# Designing a minibinder for a BsuPI domain-containing protein

The surface this binder covers is a patch of strands and loops where acidic side chains mingle with nonpolar and basic ones. It belongs to the intracellular proteinase inhibitor BsuPI domain-containing protein from Bacillaceae, and a helical minibinder of 91 residues meets it mainly through the binder's fourth helix. Every structure and binding outcome here is a prediction, with no laboratory measurement behind it.

Target sequence: MRKRLKVITSIFLVALSAGCIAEDYDFTPPSVTLSSPDSSQSEKLTEANIKWTGENNKLEEKRIDDVLSYANEQEQLTFQPGQKIDLLFDSEDFMVEDLEAALWKDGTEQELPLDKQRSFTFPEEKGTYILVVELDADSGLAQYVGNIEIK

Starting binder: SEAIYRLLRKLLPEEEREEILRLVEENPEMMEALRRFAEAPPGSRRYYMREFFRAARRAYRSGALSEEEFEAIEDFLEVLFEYIRALAAAQ

Folding the sequences together gives this model.
Amino acid sequence: MRKRLKVITSIFLVALSAGCIAEDYDFTPPSVTLSSPDSSQSEKLTEANIKWTGENNKLEEKRIDDVLSYANEQEQLTFQPGQKIDLLFDSEDFMVEDLEAALWKDGTEQELPLDKQRSFTFPEEKGTYILVVELDADSGLAQYVGNIEIK
Amino acid sequence: SEAIYRLLRKLLPEEEREEILRLVEENPEMMEALRRFAEAPPGSRRYYMREFFRAARRAYRSGALSEEEFEAIEDFLEVLFEYIRALAAAQ
Repeated sequence: MRKRLKVITSIFLVALSAGCIAEDYDFTPPSVTLSSPDSSQSEKLTEANIKWTGENNKLEEKRIDDVLSYANEQEQLTFQPGQKIDLLFDSEDFMVEDLEAALWKDGTEQELPLDKQRSFTFPEEKGTYILVVELDADSGLAQYVGNIEIK
Repeated sequence: SEAIYRLLRKLLPEEEREEILRLVEENPEMMEALRRFAEAPPGSRRYYMREFFRAARRAYRSGALSEEEFEAIEDFLEVLFEYIRALAAAQ
């Protein structure tokens, strides 16, 4: 009787603790990282435009008028021509409806096809680019940018 | 609103413009997102197109748009998507 009561009490306390820990009033968009499968290289992208509703129904909104200029101000991330990159989320407690990536150079946009593993390949052409990644999820929209140098 | 009129004139035949304009004007979140799309710098166009679609889905789920009206918006989104692609290809 007392052992069963202690077990029930412990399960209840663990459930309460898990509930308190899982009650994240900070249900923000994930962070997105560029990771190279063939190296230990890992570079975090910068958040730009955000319109995201957490599970507590609180709206997080950030607006950047000129995304390309904003991205150009960020710390430059260096990659090699033709380098394969994985897009990694730090968490995925939402349903991904669409994920797109594109590079900008001299006002021209080129799409970066993502495979099922959320991987893409940087172009062979060296130079400075802006990477834009857009996440469309059930929780909202999030846009990420990177100031990219391919050399 | 003038930005929206100019966009619709560019993208749609006359008969379709009136329908899309009515739907947008009746749904403030859709109208604001479409206005932002029409005024957006190149790097923000896809983002506001997605915001417009999400506003339309909310309007549909709430009953503010009928199924037929939501289908008309989905068709219009194809036009917006092709417009963005055409702008990218022209450079």

Each mutant is made from the running best, initially the starting binder, and compared with it. All substitutions are in the binder.

## Mutant 1: E82A

Q: Would you keep E82A or drop it?

A: Either way; predicted binding hardly shifts. Position 82, in the binder's fifth helix, makes no stable contact with the target as glutamate or alanine, which probably explains the indifference. The starting binder remains the running best.

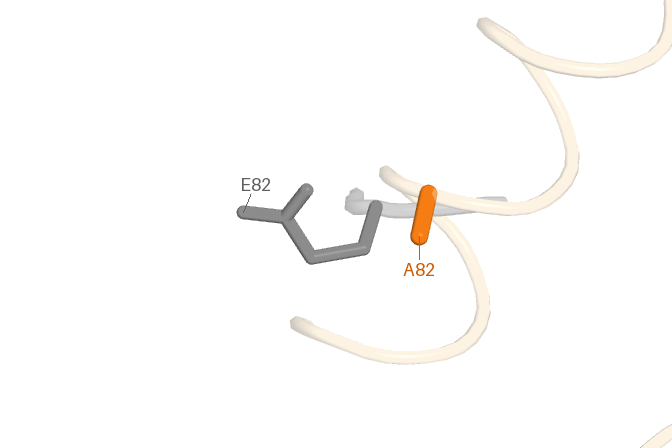
E82A, with no target residue near enough to draw; close-ups show the old side chain in gray, the new one in orange and target residues in blue. The close-ups each come from a single predicted structure, whose polar contacts are dashed; the discussion ignores those that don't recur across predictions.

## Mutant 2: R46K and Y47K

Q: Is there any binding benefit from R46K with Y47K?

A: None. The pair is a large predicted liability and is dropped. In the fourth helix, R46 forms salt bridges with target E100, E109 and E111, while Y47 rests against target N49, L141 and Q143 and hydrogen-bonds to the backbone of target K51. The mutant has no reliable placement on the target. Lysine lacks both arginine's broad charged group and tyrosine's ring, but either loss could be responsible.

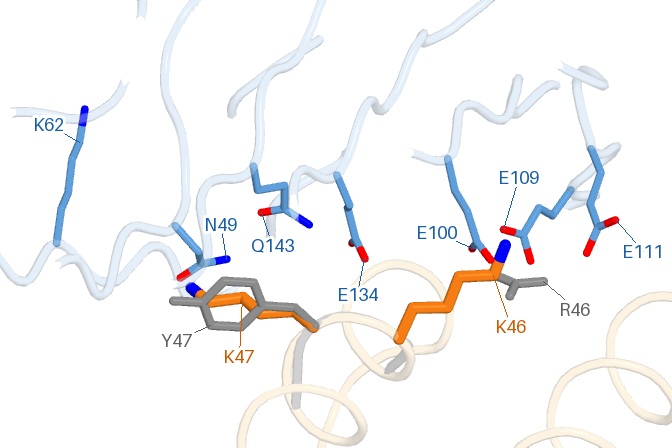
R46K and Y47K overlaid on the earlier design's pose, with target residues including N49, E100, E109, E111 and Q143.

## Mutant 3: R46L

Q: Does R46L reduce the binder's affinity for the target?

A: Yes, it lowers predicted affinity, so R46 stays. The salt bridges to target E100, E109 and E111 disappear, and the binder adopts a different pose, with leucine against target W104. That nonpolar contact seems a poor trade for a positive charge facing an acidic cluster.

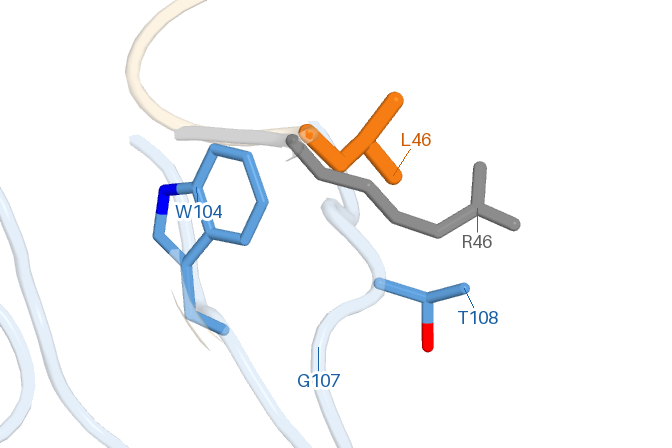
R46L with the old binder overlaid on the new pose, beside target W104, G107 and T108.

## Mutant 4: R36L and G43L

Q: Would you keep R36L with G43L, or drop them?

A: Drop them; predicted binding suffers badly. R36, in the third helix, lies against target R63 despite their like charges. G43, early in the fourth, makes a backbone hydrogen bond to target Q143. With both leucines, no trustworthy pose emerges. A bulky side chain may not fit where glycine approaches so closely, though neither substitution is tested alone.

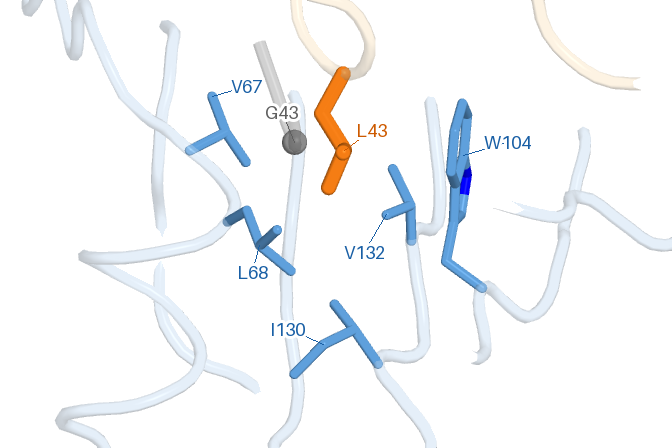
G43L among target V67, L68, W104, I130 and V132.

## Mutant 5: Y47M

Q: Does Y47M bring any binding benefit?

A: No, it is a severe liability in the prediction, and is discarded. Tyrosine's contacts with target N49, K51, L141 and Q143 give way to an uncertain binding position. Methionine is nonpolar but flexible, which suggests that this spot needs something more, perhaps a flat, rigid ring.

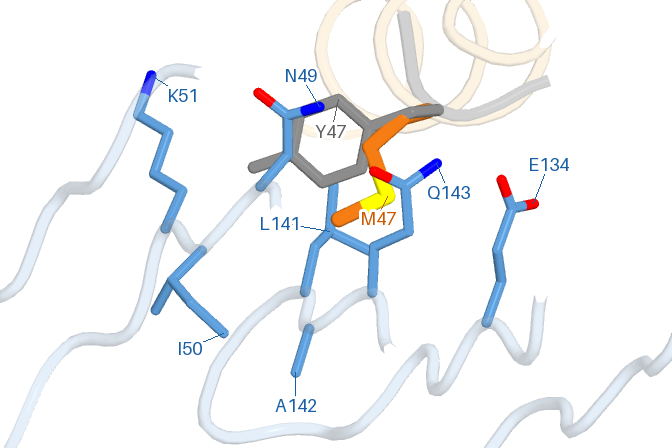
Y47M with target residues including N49, I50, K51, L141 and Q143.

## Mutant 6: Y47F

Q: Does Y47F weaken binding?

A: No, it raises predicted affinity, and this mutant becomes the running best. Removing the hydroxyl ends the hydrogen bond to the backbone of target K51, but the ring still meets target N49, L141 and Q143 and now reaches target I50. Binder E51 also gains contact with target L141, while binder R50 loses its salt bridge to target E134. Together with the methionine result, this suggests that the ring matters and the hydroxyl is dispensable.

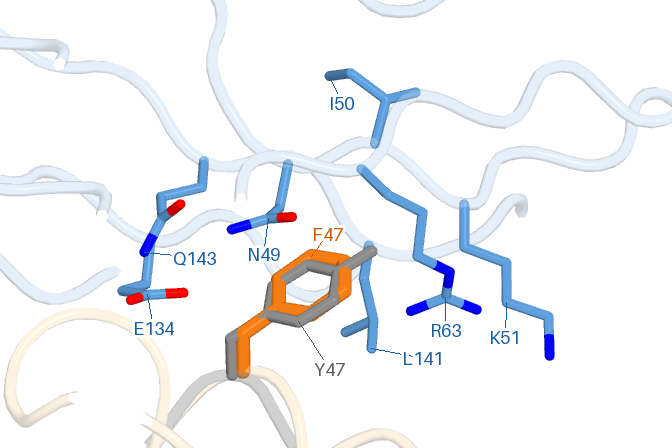
Y47F with target residues including N49, I50, K51, L141 and Q143.

## Mutant 7: F53R and I84V

Q: Are F53R and I84V substitutions to keep or to drop?

A: Keep them; computed binding improves, and both join the running best. F53, in the fourth helix, has no lasting target contact, whereas arginine there forms a salt bridge with target D136. Binder R50 also recovers its bridge to target E134. Position 84, in the fifth helix, stays clear of the target with either side chain. The added charge pairing is a plausible cause, but the two substitutions share the credit.

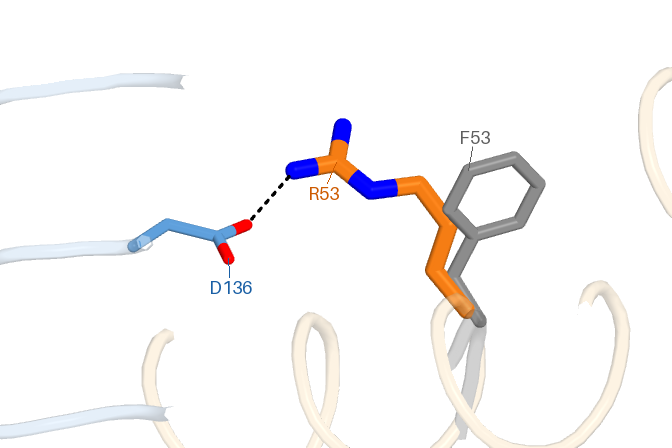
F53R beside target D136.

## Mutant 8: P42W

Q: Any binding benefit from P42W?

A: None; predicted binding is far worse, and proline stays. Both side chains lie against target W104, so the contacts do not explain the drop. Proline may help shape the start of the fourth helix, or tryptophan may be too bulky there.

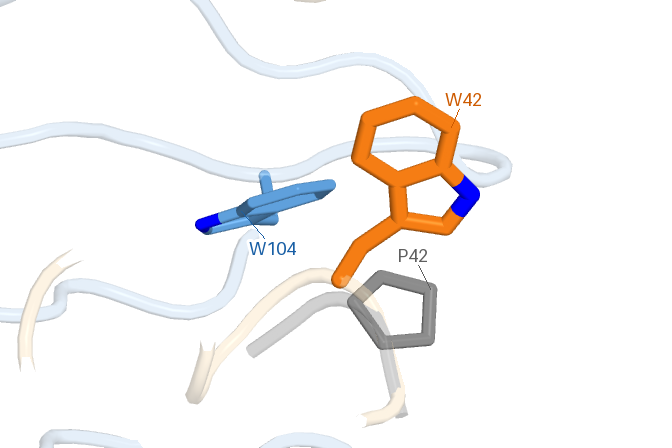
P42W beside target W104.

## Mutant 9: R54E

Q: Does R54E reduce affinity for the target?

A: Yes, modelled affinity falls, and the substitution is rejected. R54, in the fourth helix, forms a salt bridge with target D136, hydrogen-bonds to the backbone of target A137 and D138, and lies against target G140 and L141. Glutamate keeps only the L141 contact and puts negative charge near target E97 and D136, where repulsion is likely. Binder F47 gains contact with target A142, but binder R36 loses a salt bridge to target E61, and binder E51 loses contact with target L141.

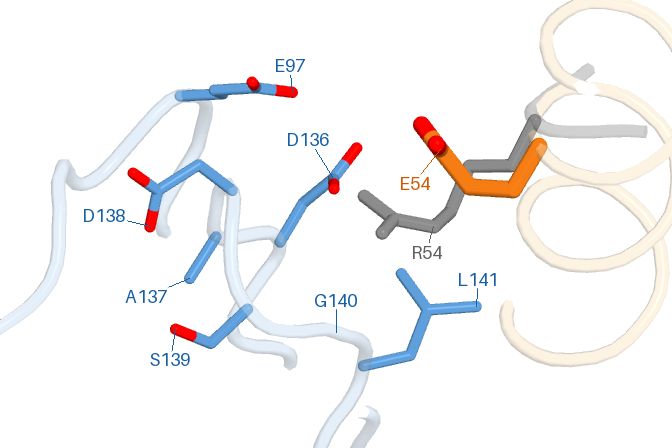
R54E with target E97 and the stretch from D136 to L141.

## Mutant 10: S44N

Q: Would you keep the S44N mutant or drop it?

A: Keep it; binding is predicted to improve, making it the running best. Serine, early in the fourth helix, hydrogen-bonds to the backbone of target D65. Asparagine keeps that bond, adds bonds to the backbone of target I64 and V67, and nestles against V67. Its amide can both donate and accept hydrogen bonds, which appears to suit this stretch of exposed backbone. The gain comes even though binder R50 loses its bridge to target E134.

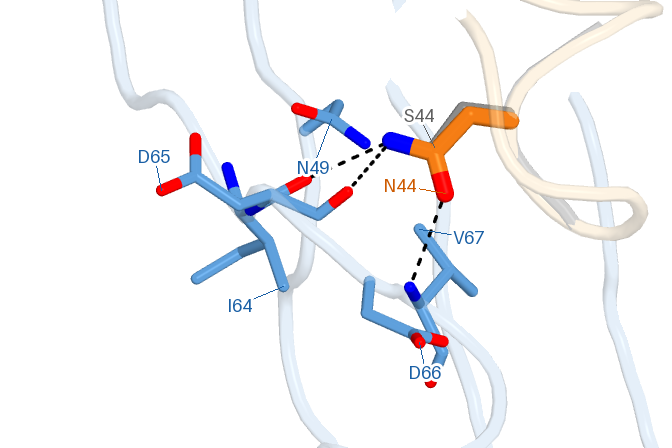
S44N with target N49, I64, D65, D66 and V67.

## Mutant 11: N44E

Q: Is there a binding benefit from N44E?

A: No, it carries a heavy predicted cost, so N44 stays. Glutamate touches target D66 and V67 and hydrogen-bonds to their backbone, but loses the bonds to target I64 and D65. Binder P41 parts from target D66 and binder R85 from target E111, although binder R50 regains target E134. A carboxylate cannot donate hydrogen bonds as the amide does, and its charge probably sits poorly beside the target's aspartates.

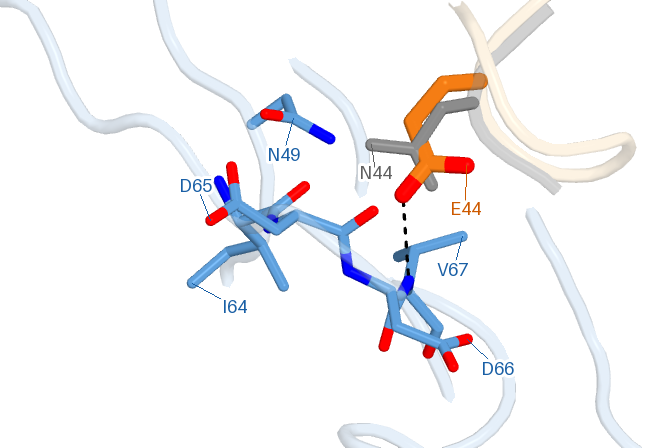
N44E with target N49, I64, D65, D66 and V67.

## Mutant 12: P41K and N44W

Q: Do P41K and N44W together reduce affinity?

A: Yes, predicted affinity drops sharply, and neither is kept. P41, in the loop before the fourth helix, rests on target D66, while N44 bonds to the neighbouring target backbone. The mutant finds no dependable pose. Tryptophan may crowd the space that asparagine fits, but lysine's part cannot be separated out.

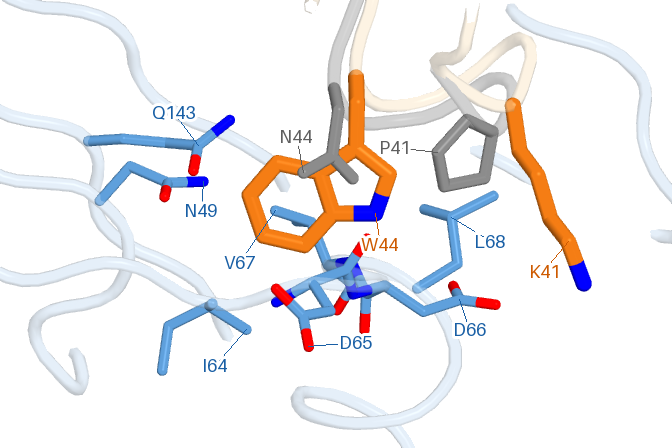
P41K and N44W overlaid on the earlier design's pose, with target residues including I64 through L68.

## Mutant 13: E51D and R85K

Q: Would you keep or drop E51D with R85K?

A: Either way; computed binding stays about level, and the running best is unchanged. In the fourth helix, binder E51 forms salt bridges with target K51 and R63, touches target L141 and sits near the like-charged target E61. The shorter aspartate retains only its pairing and packing with target K51. In the fifth helix, lysine loses R85's bridge to target E111. The lost contacts seem dispensable, unless the two substitutions offset each other.

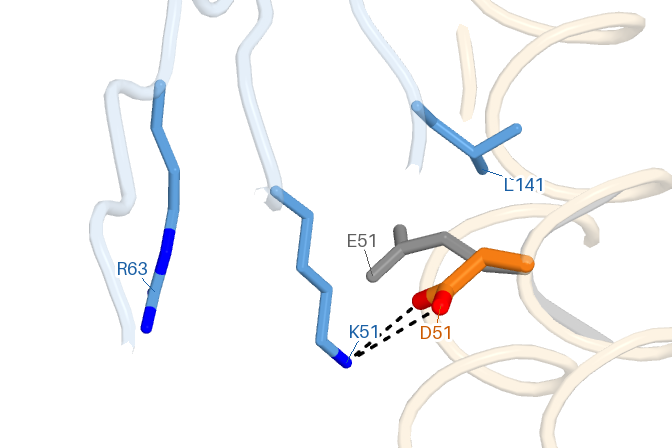
E51D with target K51, R63 and L141.

## Mutant 14: P41R

Q: Any binding benefit from P41R?

A: No clear benefit or harm is predicted, so proline is retained. Arginine preserves the loop's contact with target D66 and adds a salt bridge to it, while binder R50 regains target E134. These pairings may do little more than repay the loss of proline's rigidity. The tolerance of a positive charge here also casts suspicion on N44W in mutant 12.

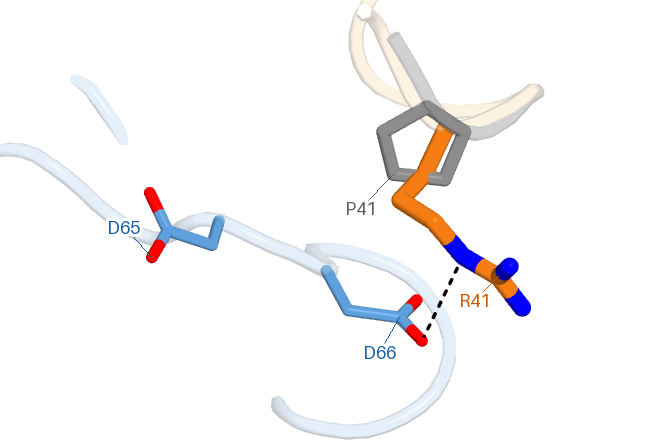
P41R beside target D65 and D66.

## Mutant 15: R54M

Q: Does R54M lower the binder's affinity?

A: No, it leaves predicted affinity about as it is, and R54 stays. Methionine gives up the salt bridge to target D136 and the backbone hydrogen bonds, and packs against target K51 and L141. Elsewhere, binder E29 pairs with target K51 and binder R46 with target E100. Since a neutral side chain is tolerated, R54E probably suffers more from adding negative charge than from removing arginine.

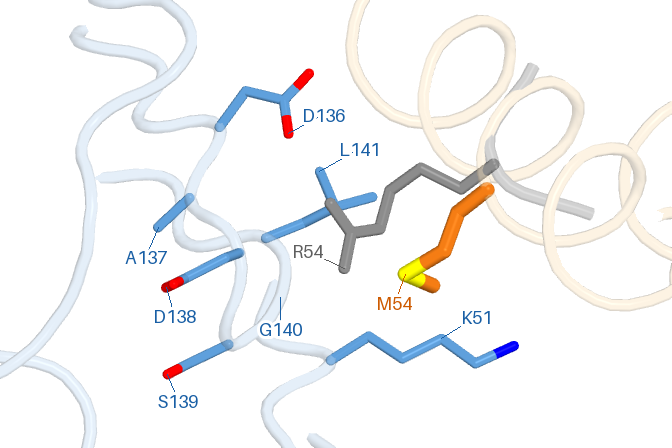
R54M with target K51 and the stretch from D136 to L141.

## Mutant 16: Q91T

Q: Would you keep Q91T or drop it?

A: Either way; modelled binding barely moves, and the running best stands. The binder's C-terminal residue trades contact with target G107 for target T108, and binder R46 gains a bridge to target E100. A chain end at the rim of the interface probably has little influence.

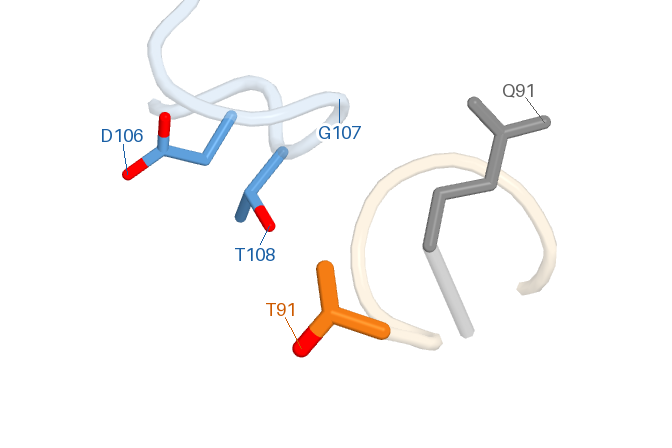
Q91T with target D106, G107 and T108.

## What this target wants from a binder

The best design overall is mutant 10, which carries S44N, Y47F, F53R and I84V and is predicted to bind far better than the starting binder.

Final binder: SEAIYRLLRKLLPEEEREEILRLVEENPEMMEALRRFAEAPPGNRRFYMREFRRAARRAYRSGALSEEEFEAIEDFLEVLFEYVRALAAAQ

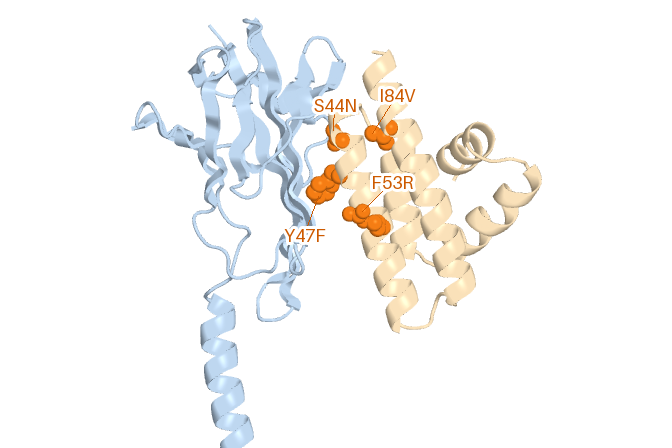
The whole final complex, with the target in pale blue, the binder in pale orange and side chains that differ from the start as orange spheres.

The predictions favor an interface carried by the binder's fourth helix. Position 47 does best with phenylalanine, against target N49, I50, L141 and Q143. Position 44 does best with asparagine, whose neutral amide meets the backbone of target I64, D65 and V67. Proline at 42 is worth keeping, as is glycine at 43, though the evidence for glycine comes from a double mutant.

The acidic patch favors positive partners. Binder R46 faces target E109 and E111, and binder R53, introduced alongside I84V, faces target D136. Binder R50 and R57, never varied, pair with target D98, E100 and D136 and with target E97, respectively. Position 54 accepts arginine or methionine, and binder positions 41, 51, 82, 85 and 91 also show some latitude.

The predictions argue against negative charge at binder positions 44 and 54, leucine at 46, loss of the ring at 47, and tryptophan at 42 and probably 44.